A lone phenylalanine stands among the many polar side chains of a mostly helical site on the target, an LprI-like (lysozyme inhibitor) N-terminal domain-containing protein from Stenotrophomonas.

Target sequence: MSRFVLLSAPLLLGLALPSLAQQPACNVDGSQLEMNQCAFEDLGRADAELNTAYKQILGSMKGQPVAAERLKTAQRLWVQLRDADLAAQFPLAEGQSAQVEYGSIYLLEYATAQAELTRQRTAYLRAHFLADVSR

Starting minibinder, 63 residues: DDDDDDDDDDEEEYEDLFLLIYQIKQALNDARYEDDDDDDEELADILQEFAEAAFEILLKLAR

All structures and effects on binding here are computed predictions, not measurements. Each step mutates the incumbent, the best binder so far.

## Step 1: positions 5 and 19

The starting binder has no reliable docked position, so its contacts are unknown. Do threonine in place of Asp5 and isoleucine in place of Leu19, both in its first helix, raise predicted binding?

Result: They don't; it is flat. The placement stays uncertain, and neither mutation is kept.

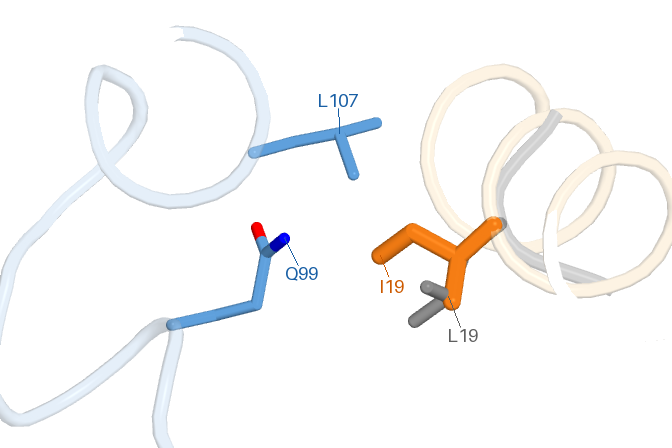
Isoleucine in place of Leu19 near target Gln99 and Leu107, with the old side chain gray, the new orange and target residues blue. Here and below, any dashes link polar atoms that lie close in one sampled model; the text counts only contacts that most of the models share.

## Step 2: positions 14 and 33

If you tried glutamate in place of Tyr14 and glutamine in place of Tyr33, first-helix residues with no established contacts, what would you anticipate?

Result: A predicted decline, so both are dropped. Losing aromatic surface may matter, but no trustworthy pose shows how.

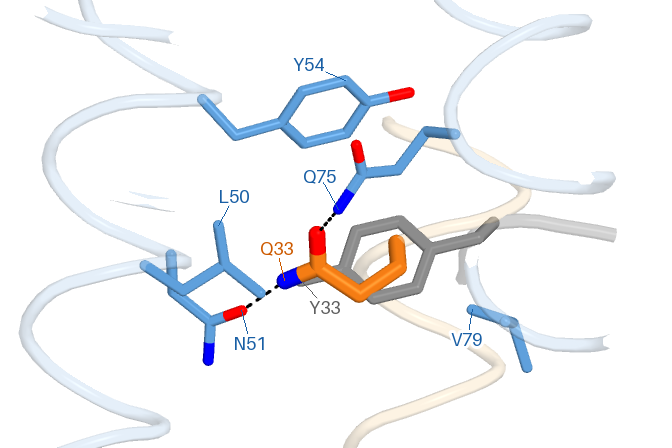
Glutamine in place of Tyr33, with target Tyr54, Gln75 and Val79.

## Step 3: position 25

Lys25, also in the first helix, has no known partner. With tyrosine in its place, how does the binder compare with the incumbent?

Result: It is predicted to bind better and becomes the incumbent. A credible pose emerges, with Tyr25 against target Phe40 and Asp47 and hydrogen-bonded to the latter. Tyrosine probably suits this mixed patch by offering both a ring and a hydroxyl.

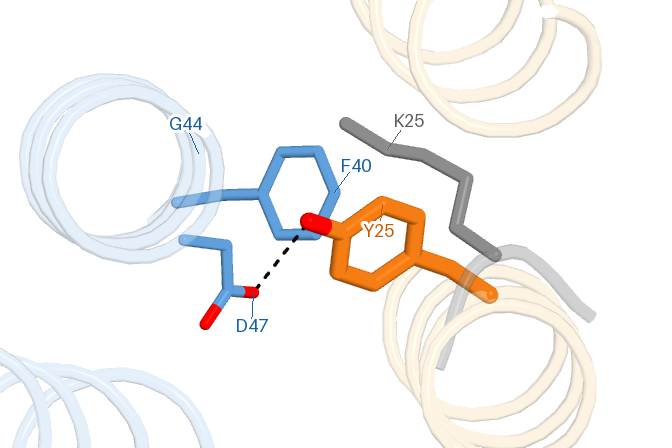
Tyrosine in place of Lys25, with target Phe40, Gly44 and Asp47.

## Step 4: position 21

Ile21, in the first helix, makes no lasting contact with the target. Briefly, what does lysine in its place do to binding?

Result: It impairs predicted binding and is rejected. The pose becomes unreliable. No lost contact explains this; perhaps isoleucine supports the binder's own fold.

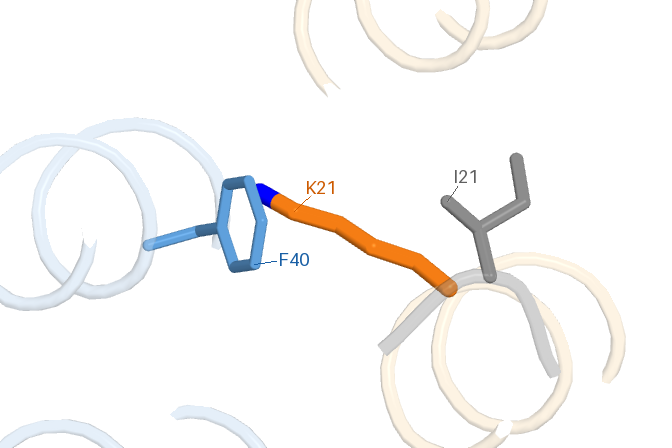
Lysine in place of Ile21, laid onto the earlier pose near target Phe40.

## Step 5: positions 15 and 33

Binder Glu15 rests on target Leu33, and Tyr33 on target Tyr54, Gln75 and Val79. Is leucine in place of Glu15 with tryptophan in place of Tyr33 positive, negative or null for predicted affinity?

Result: Null, most likely; the incumbent stays. In a shifted pose, Leu15 touches target Gln32, Leu33 and Ser104, while Trp33 spreads to Asp47 and Leu50 and hydrogen-bonds to Asn51. Binder Arg32 loses its own bond to that asparagine, so gains may offset losses.

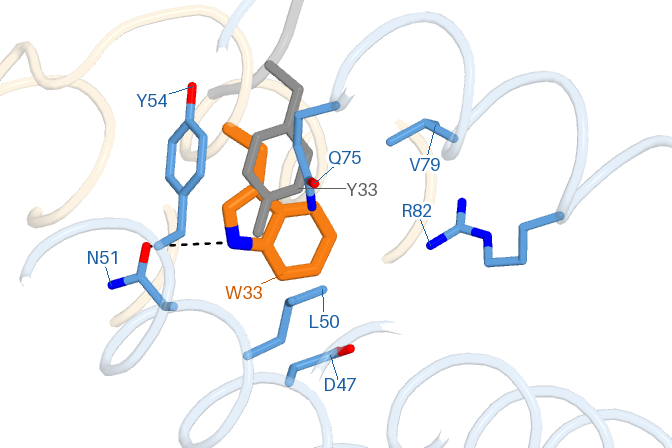
Tryptophan in place of Tyr33, with target Leu50, Asn51, Tyr54 and Gln75.

## Step 6: position 32

Arg32, late in the first helix, touches and hydrogen-bonds to target Asn51. Would phenylalanine in its place make binding worse or better?

Result: Neither, by prediction, and arginine stays. The ring lies against target Tyr54 and Lys55, apparently trading a polar bond for packing of similar worth.

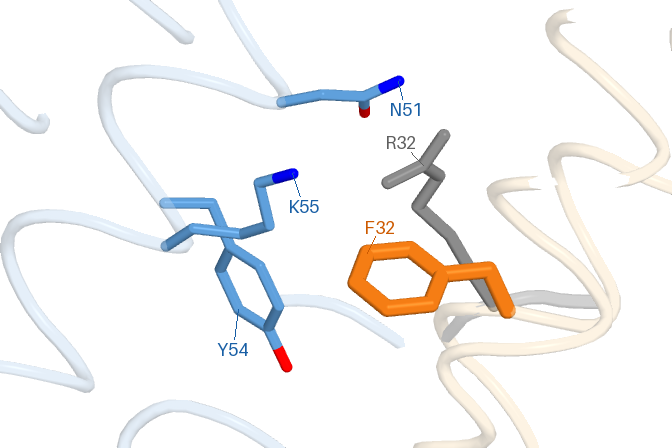
Phenylalanine in place of Arg32, with target Asn51, Tyr54 and Lys55.

## Step 7: positions 18 and 33

Binder Phe18 contacts target Leu33 and Leu107, while Tyr33 meets target Tyr54, Gln75 and Val79. Do leucine in place of Phe18 and tryptophan in place of Tyr33 raise binding?

Result: They don't; predicted binding is flat, and neither is kept. The pose shifts, with Leu18 only grazing target Asn36, Phe40 and Leu107. Trp33 reaches target Trp78 and again bonds to Asn51 as Arg32 lets go. Broader contact need not mean a better interface.

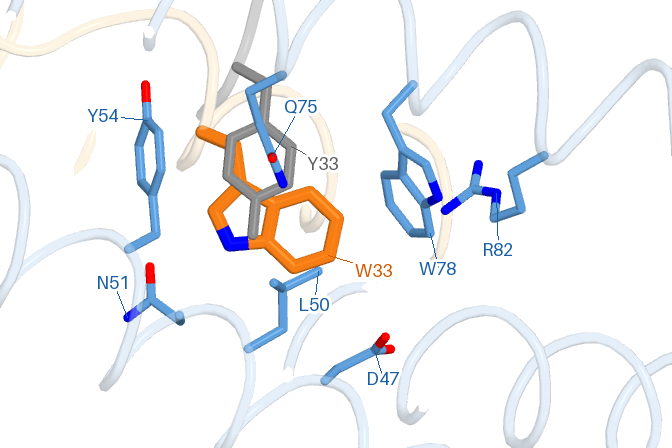
Tryptophan in place of Tyr33, with target Asn51, Tyr54, Gln75 and Trp78.

## Step 8: positions 55 and 59

In the binder's second helix, Phe55 leans on target Phe40, and Leu59 on target Leu33, Glu34 and Gln37. What would you anticipate from tryptophan in place of Phe55 and phenylalanine in place of Leu59?

Result: Essentially no predicted change, so the incumbent stands. Trp55 just brushes target Glu41, and Phe59 skims target Leu33 and Gln37. The extra bulk seems to find no snug fit.

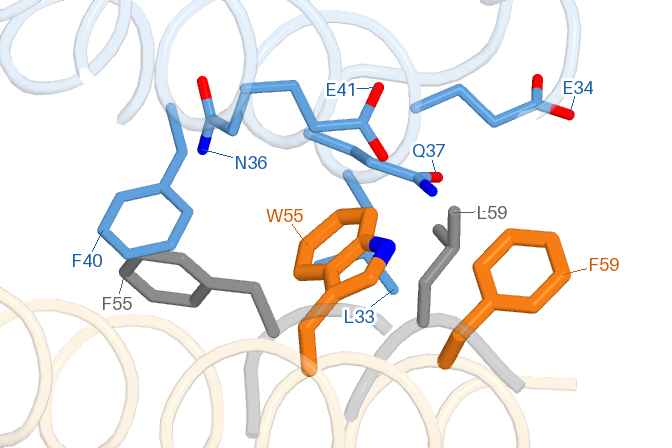
Phenylalanine in place of Leu59 and tryptophan in place of Phe55, with target Leu33, Gln37, Phe40 and Glu41.

## Step 9: positions 36 and 48

Asp36, in the binder's loop, grazes target Lys72. Gln48, in its second helix, hydrogen-bonds to target Asn51 and the Gly44 backbone. With tryptophan in place of Asp36 and threonine in place of Gln48, how does the binder compare?

Result: It is predicted to bind comparably and is set aside. The pose moves, and neither new residue keeps hold of the target, suggesting that the glutamine's bonds are dispensable.

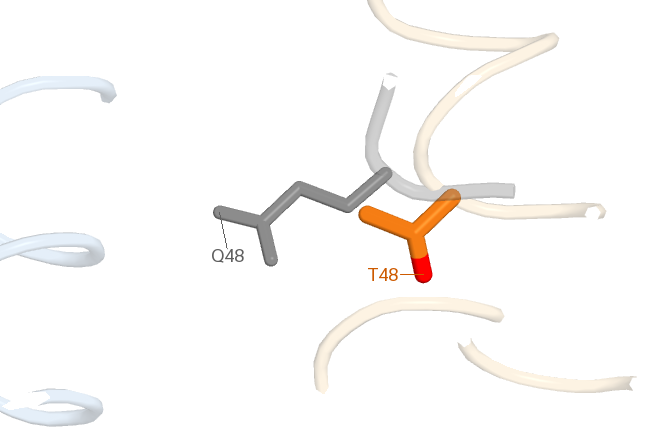
Threonine in place of Gln48, with the old binder laid onto the new pose and no target residue close enough to draw.

## Step 10: positions 26 and 55

Binder Gln26 hydrogen-bonds to target Gln114, and Phe55 sits against target Phe40. Briefly, what do histidine in place of Gln26 and lysine in place of Phe55 do?

Result: They impair predicted binding and are discarded. No dependable pose remains. A disrupted hydrogen bond or a charge beside the target's ring could each be responsible.

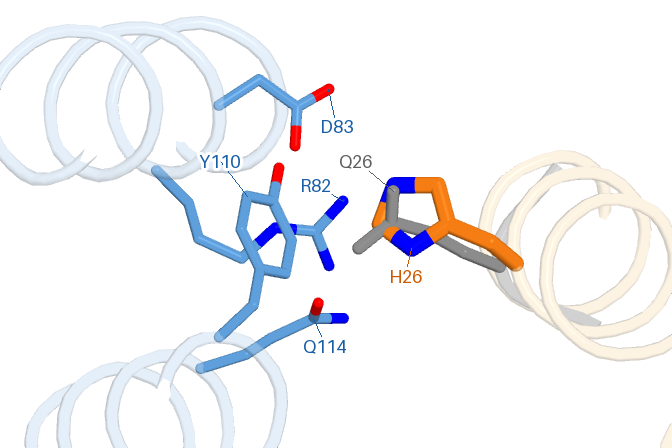
Histidine in place of Gln26, with target Arg82, Asp83, Tyr110 and Gln114.

## Step 11: positions 14 and 18

Binder Tyr14 and Phe18 both touch target Leu33, and Phe18 also reaches target Leu107. Is lysine in place of Tyr14 with leucine in place of Phe18 positive, negative or null for predicted affinity?

Result: Positive, most likely, and both carry forward. The new side chains make only glancing contact, but the binder shifts, bringing Phe55 to target Gly44 and Ala62 to target Phe40. Shedding the rings may let the second helix settle. Leu18 brought no gain alongside Trp33, and neither mutation can take sole credit.

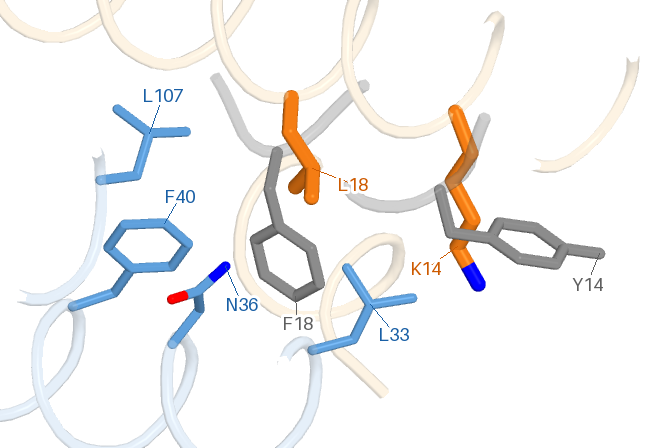
Leucine in place of Phe18 and lysine in place of Tyr14, with target Leu33, Asn36, Phe40 and Leu107.

## Step 12: position 21

In the new incumbent, Ile21 still has no regular target partner. Would lysine in its place make binding worse or better?

Result: Far worse, by prediction, and isoleucine stays. Lys21 finds no partner either, but the pose shifts. Binder Tyr22 leaves target Leu107 and Ala111, Tyr25 loses its bond to target Asp47, and Arg32 nears the like-charged target Lys55. The damage looks indirect, consistent with disturbed packing inside the binder.

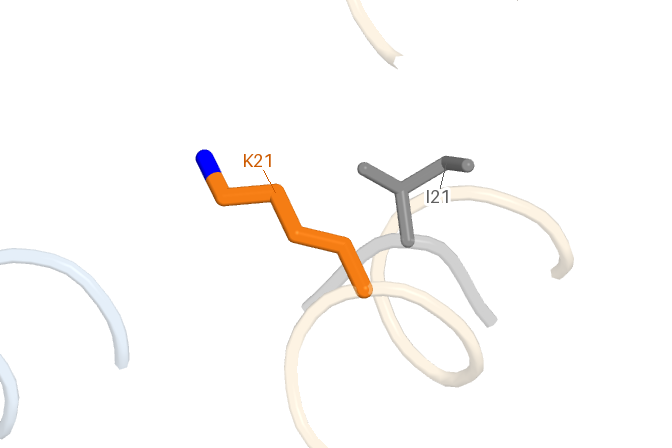
Lysine in place of Ile21, with the old binder laid onto the new pose and no target residue within drawing range.

## Step 13: position 19

Binder Leu19 lies against target Leu107. Does methionine in its place raise binding?

Result: It doesn't; predicted binding is flat, and leucine is retained. The longer chain adds target Ala98 and Tyr106 as neighbours, though apparently to little benefit.

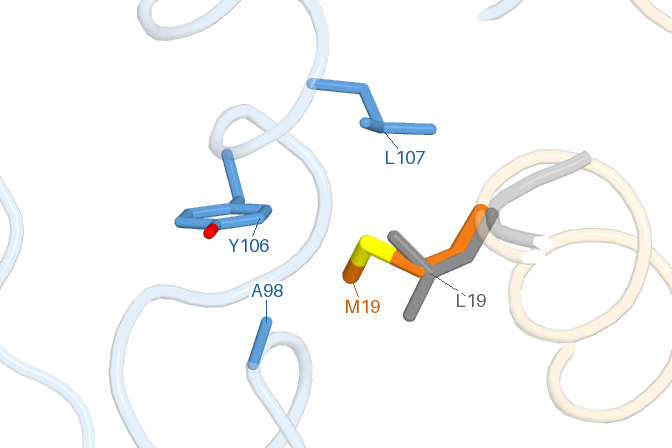
Methionine in place of Leu19, with target Ala98, Tyr106 and Leu107.

## Step 14: positions 11 and 59

Glu11, in the binder's first helix, stays clear of the target, while Leu59 covers target Phe40 and Glu41. What would you anticipate from tryptophan in place of Glu11 and glutamate in place of Leu59?

Result: A steep predicted decline; both are dropped. Trp11 reaches target Leu33, but Glu59 only brushes target Gln37, and the shifted binder loses the contacts gained by Phe55 and Ala62. An acid plausibly fits badly beside a ring and another acid, though the mutations are not tested separately.

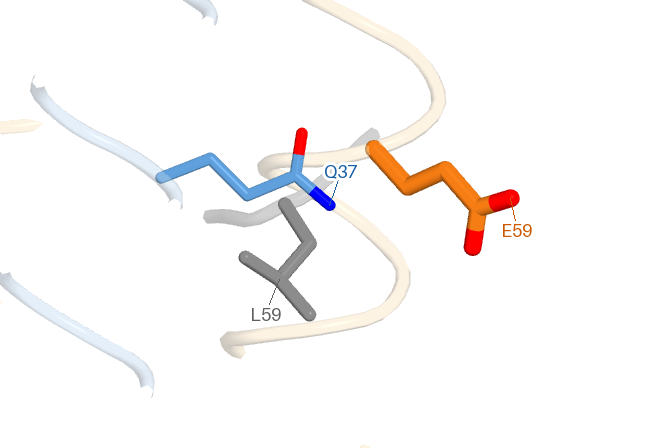
Glutamate in place of Leu59 near target Gln37, with the old binder laid onto the new pose.

## Step 15: position 55

Binder Phe55 contacts target Phe40 and Gly44. With methionine in its place, how does the binder compare with the incumbent?

Result: It is predicted to bind better and takes over. Met55 keeps the Phe40 contact, while binder Tyr25 gains target Leu43 and Leu59 gains target Gln37. A flexible, uncharged chain may let its neighbours fit more closely than a rigid ring does.

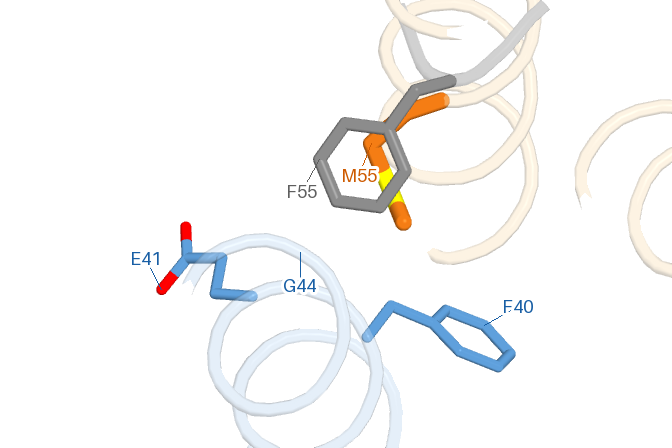
Methionine in place of Phe55, with target Phe40, Glu41 and Gly44.

## Step 16: positions 19 and 29

Binder Leu19 touches target Leu107, while Asn29, in the same helix, meets target Asp47 and hydrogen-bonds to Asn51. Briefly, what do methionine in place of Leu19 and valine in place of Asn29 do?

Result: They improve predicted binding and are kept. Met19 touches target Tyr106 and Leu107, and Val29 rests on target Asp47. That aspartate loses its bond to binder Tyr25 but forms a salt bridge with Arg32, while binder Tyr33 gains hydrogen bonds with target Gln75 and Arg76. Methionine alone was neutral earlier, hinting that valine drives this rearrangement, but the incumbent has changed since then.

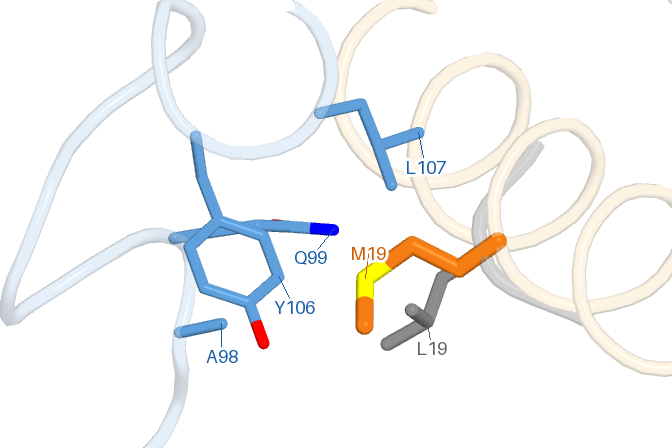
Methionine in place of Leu19, with target Ala98, Gln99, Tyr106 and Leu107.

## The resulting binder

The best design overall carries Lys14, Leu18, Met19, Tyr25, Val29 and Met55, and is predicted to bind far better than the start, with a confidently modelled interface.

Final sequence: DDDDDDDDDDEEEKEDLLMLIYQIYQALVDARYEDDDDDDEELADILQEFAEAAMEILLKLAR

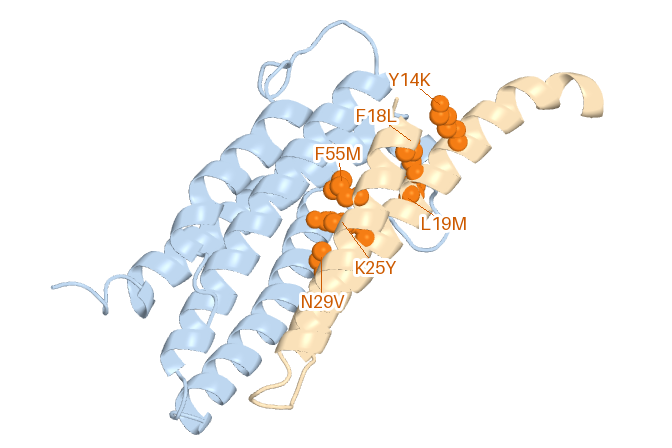
The final complex, with the target pale blue, the binder pale orange and side chains that differ from the start as orange spheres.

## What this target wants

The predictions favor nonpolar cover for target Phe40, supplied by binder Tyr22, Met55, Leu58, Leu59 and Ala62, with flexible methionine preferred at 55. Tyr22 also spans target Leu107, Tyr110 and Ala111. They favor tyrosine at 25, which ends up against target Leu43, and accept leucine or methionine at 19.

Polar contacts complete the model. Binder Tyr22 and Gln26 bond to target Gln114, and Tyr33 to target Gln75. Binder Arg32 pairs with target Asp47, beside the small, nonpolar Val29. Binder Asp30, Asp36 and Asp45 meet target Arg82, Arg76 and Lys55 respectively, though none of these salt bridges is tested alone.

The predictions argue most clearly against lysine at 21, even though that position makes no steady target contact. On weaker evidence from paired mutations, they disfavor charges at 55 and 59, histidine at 26, and glutamate at 14 with glutamine at 33. Larger rings at 33, 55 and 59 bring no predicted gain in the combinations tried.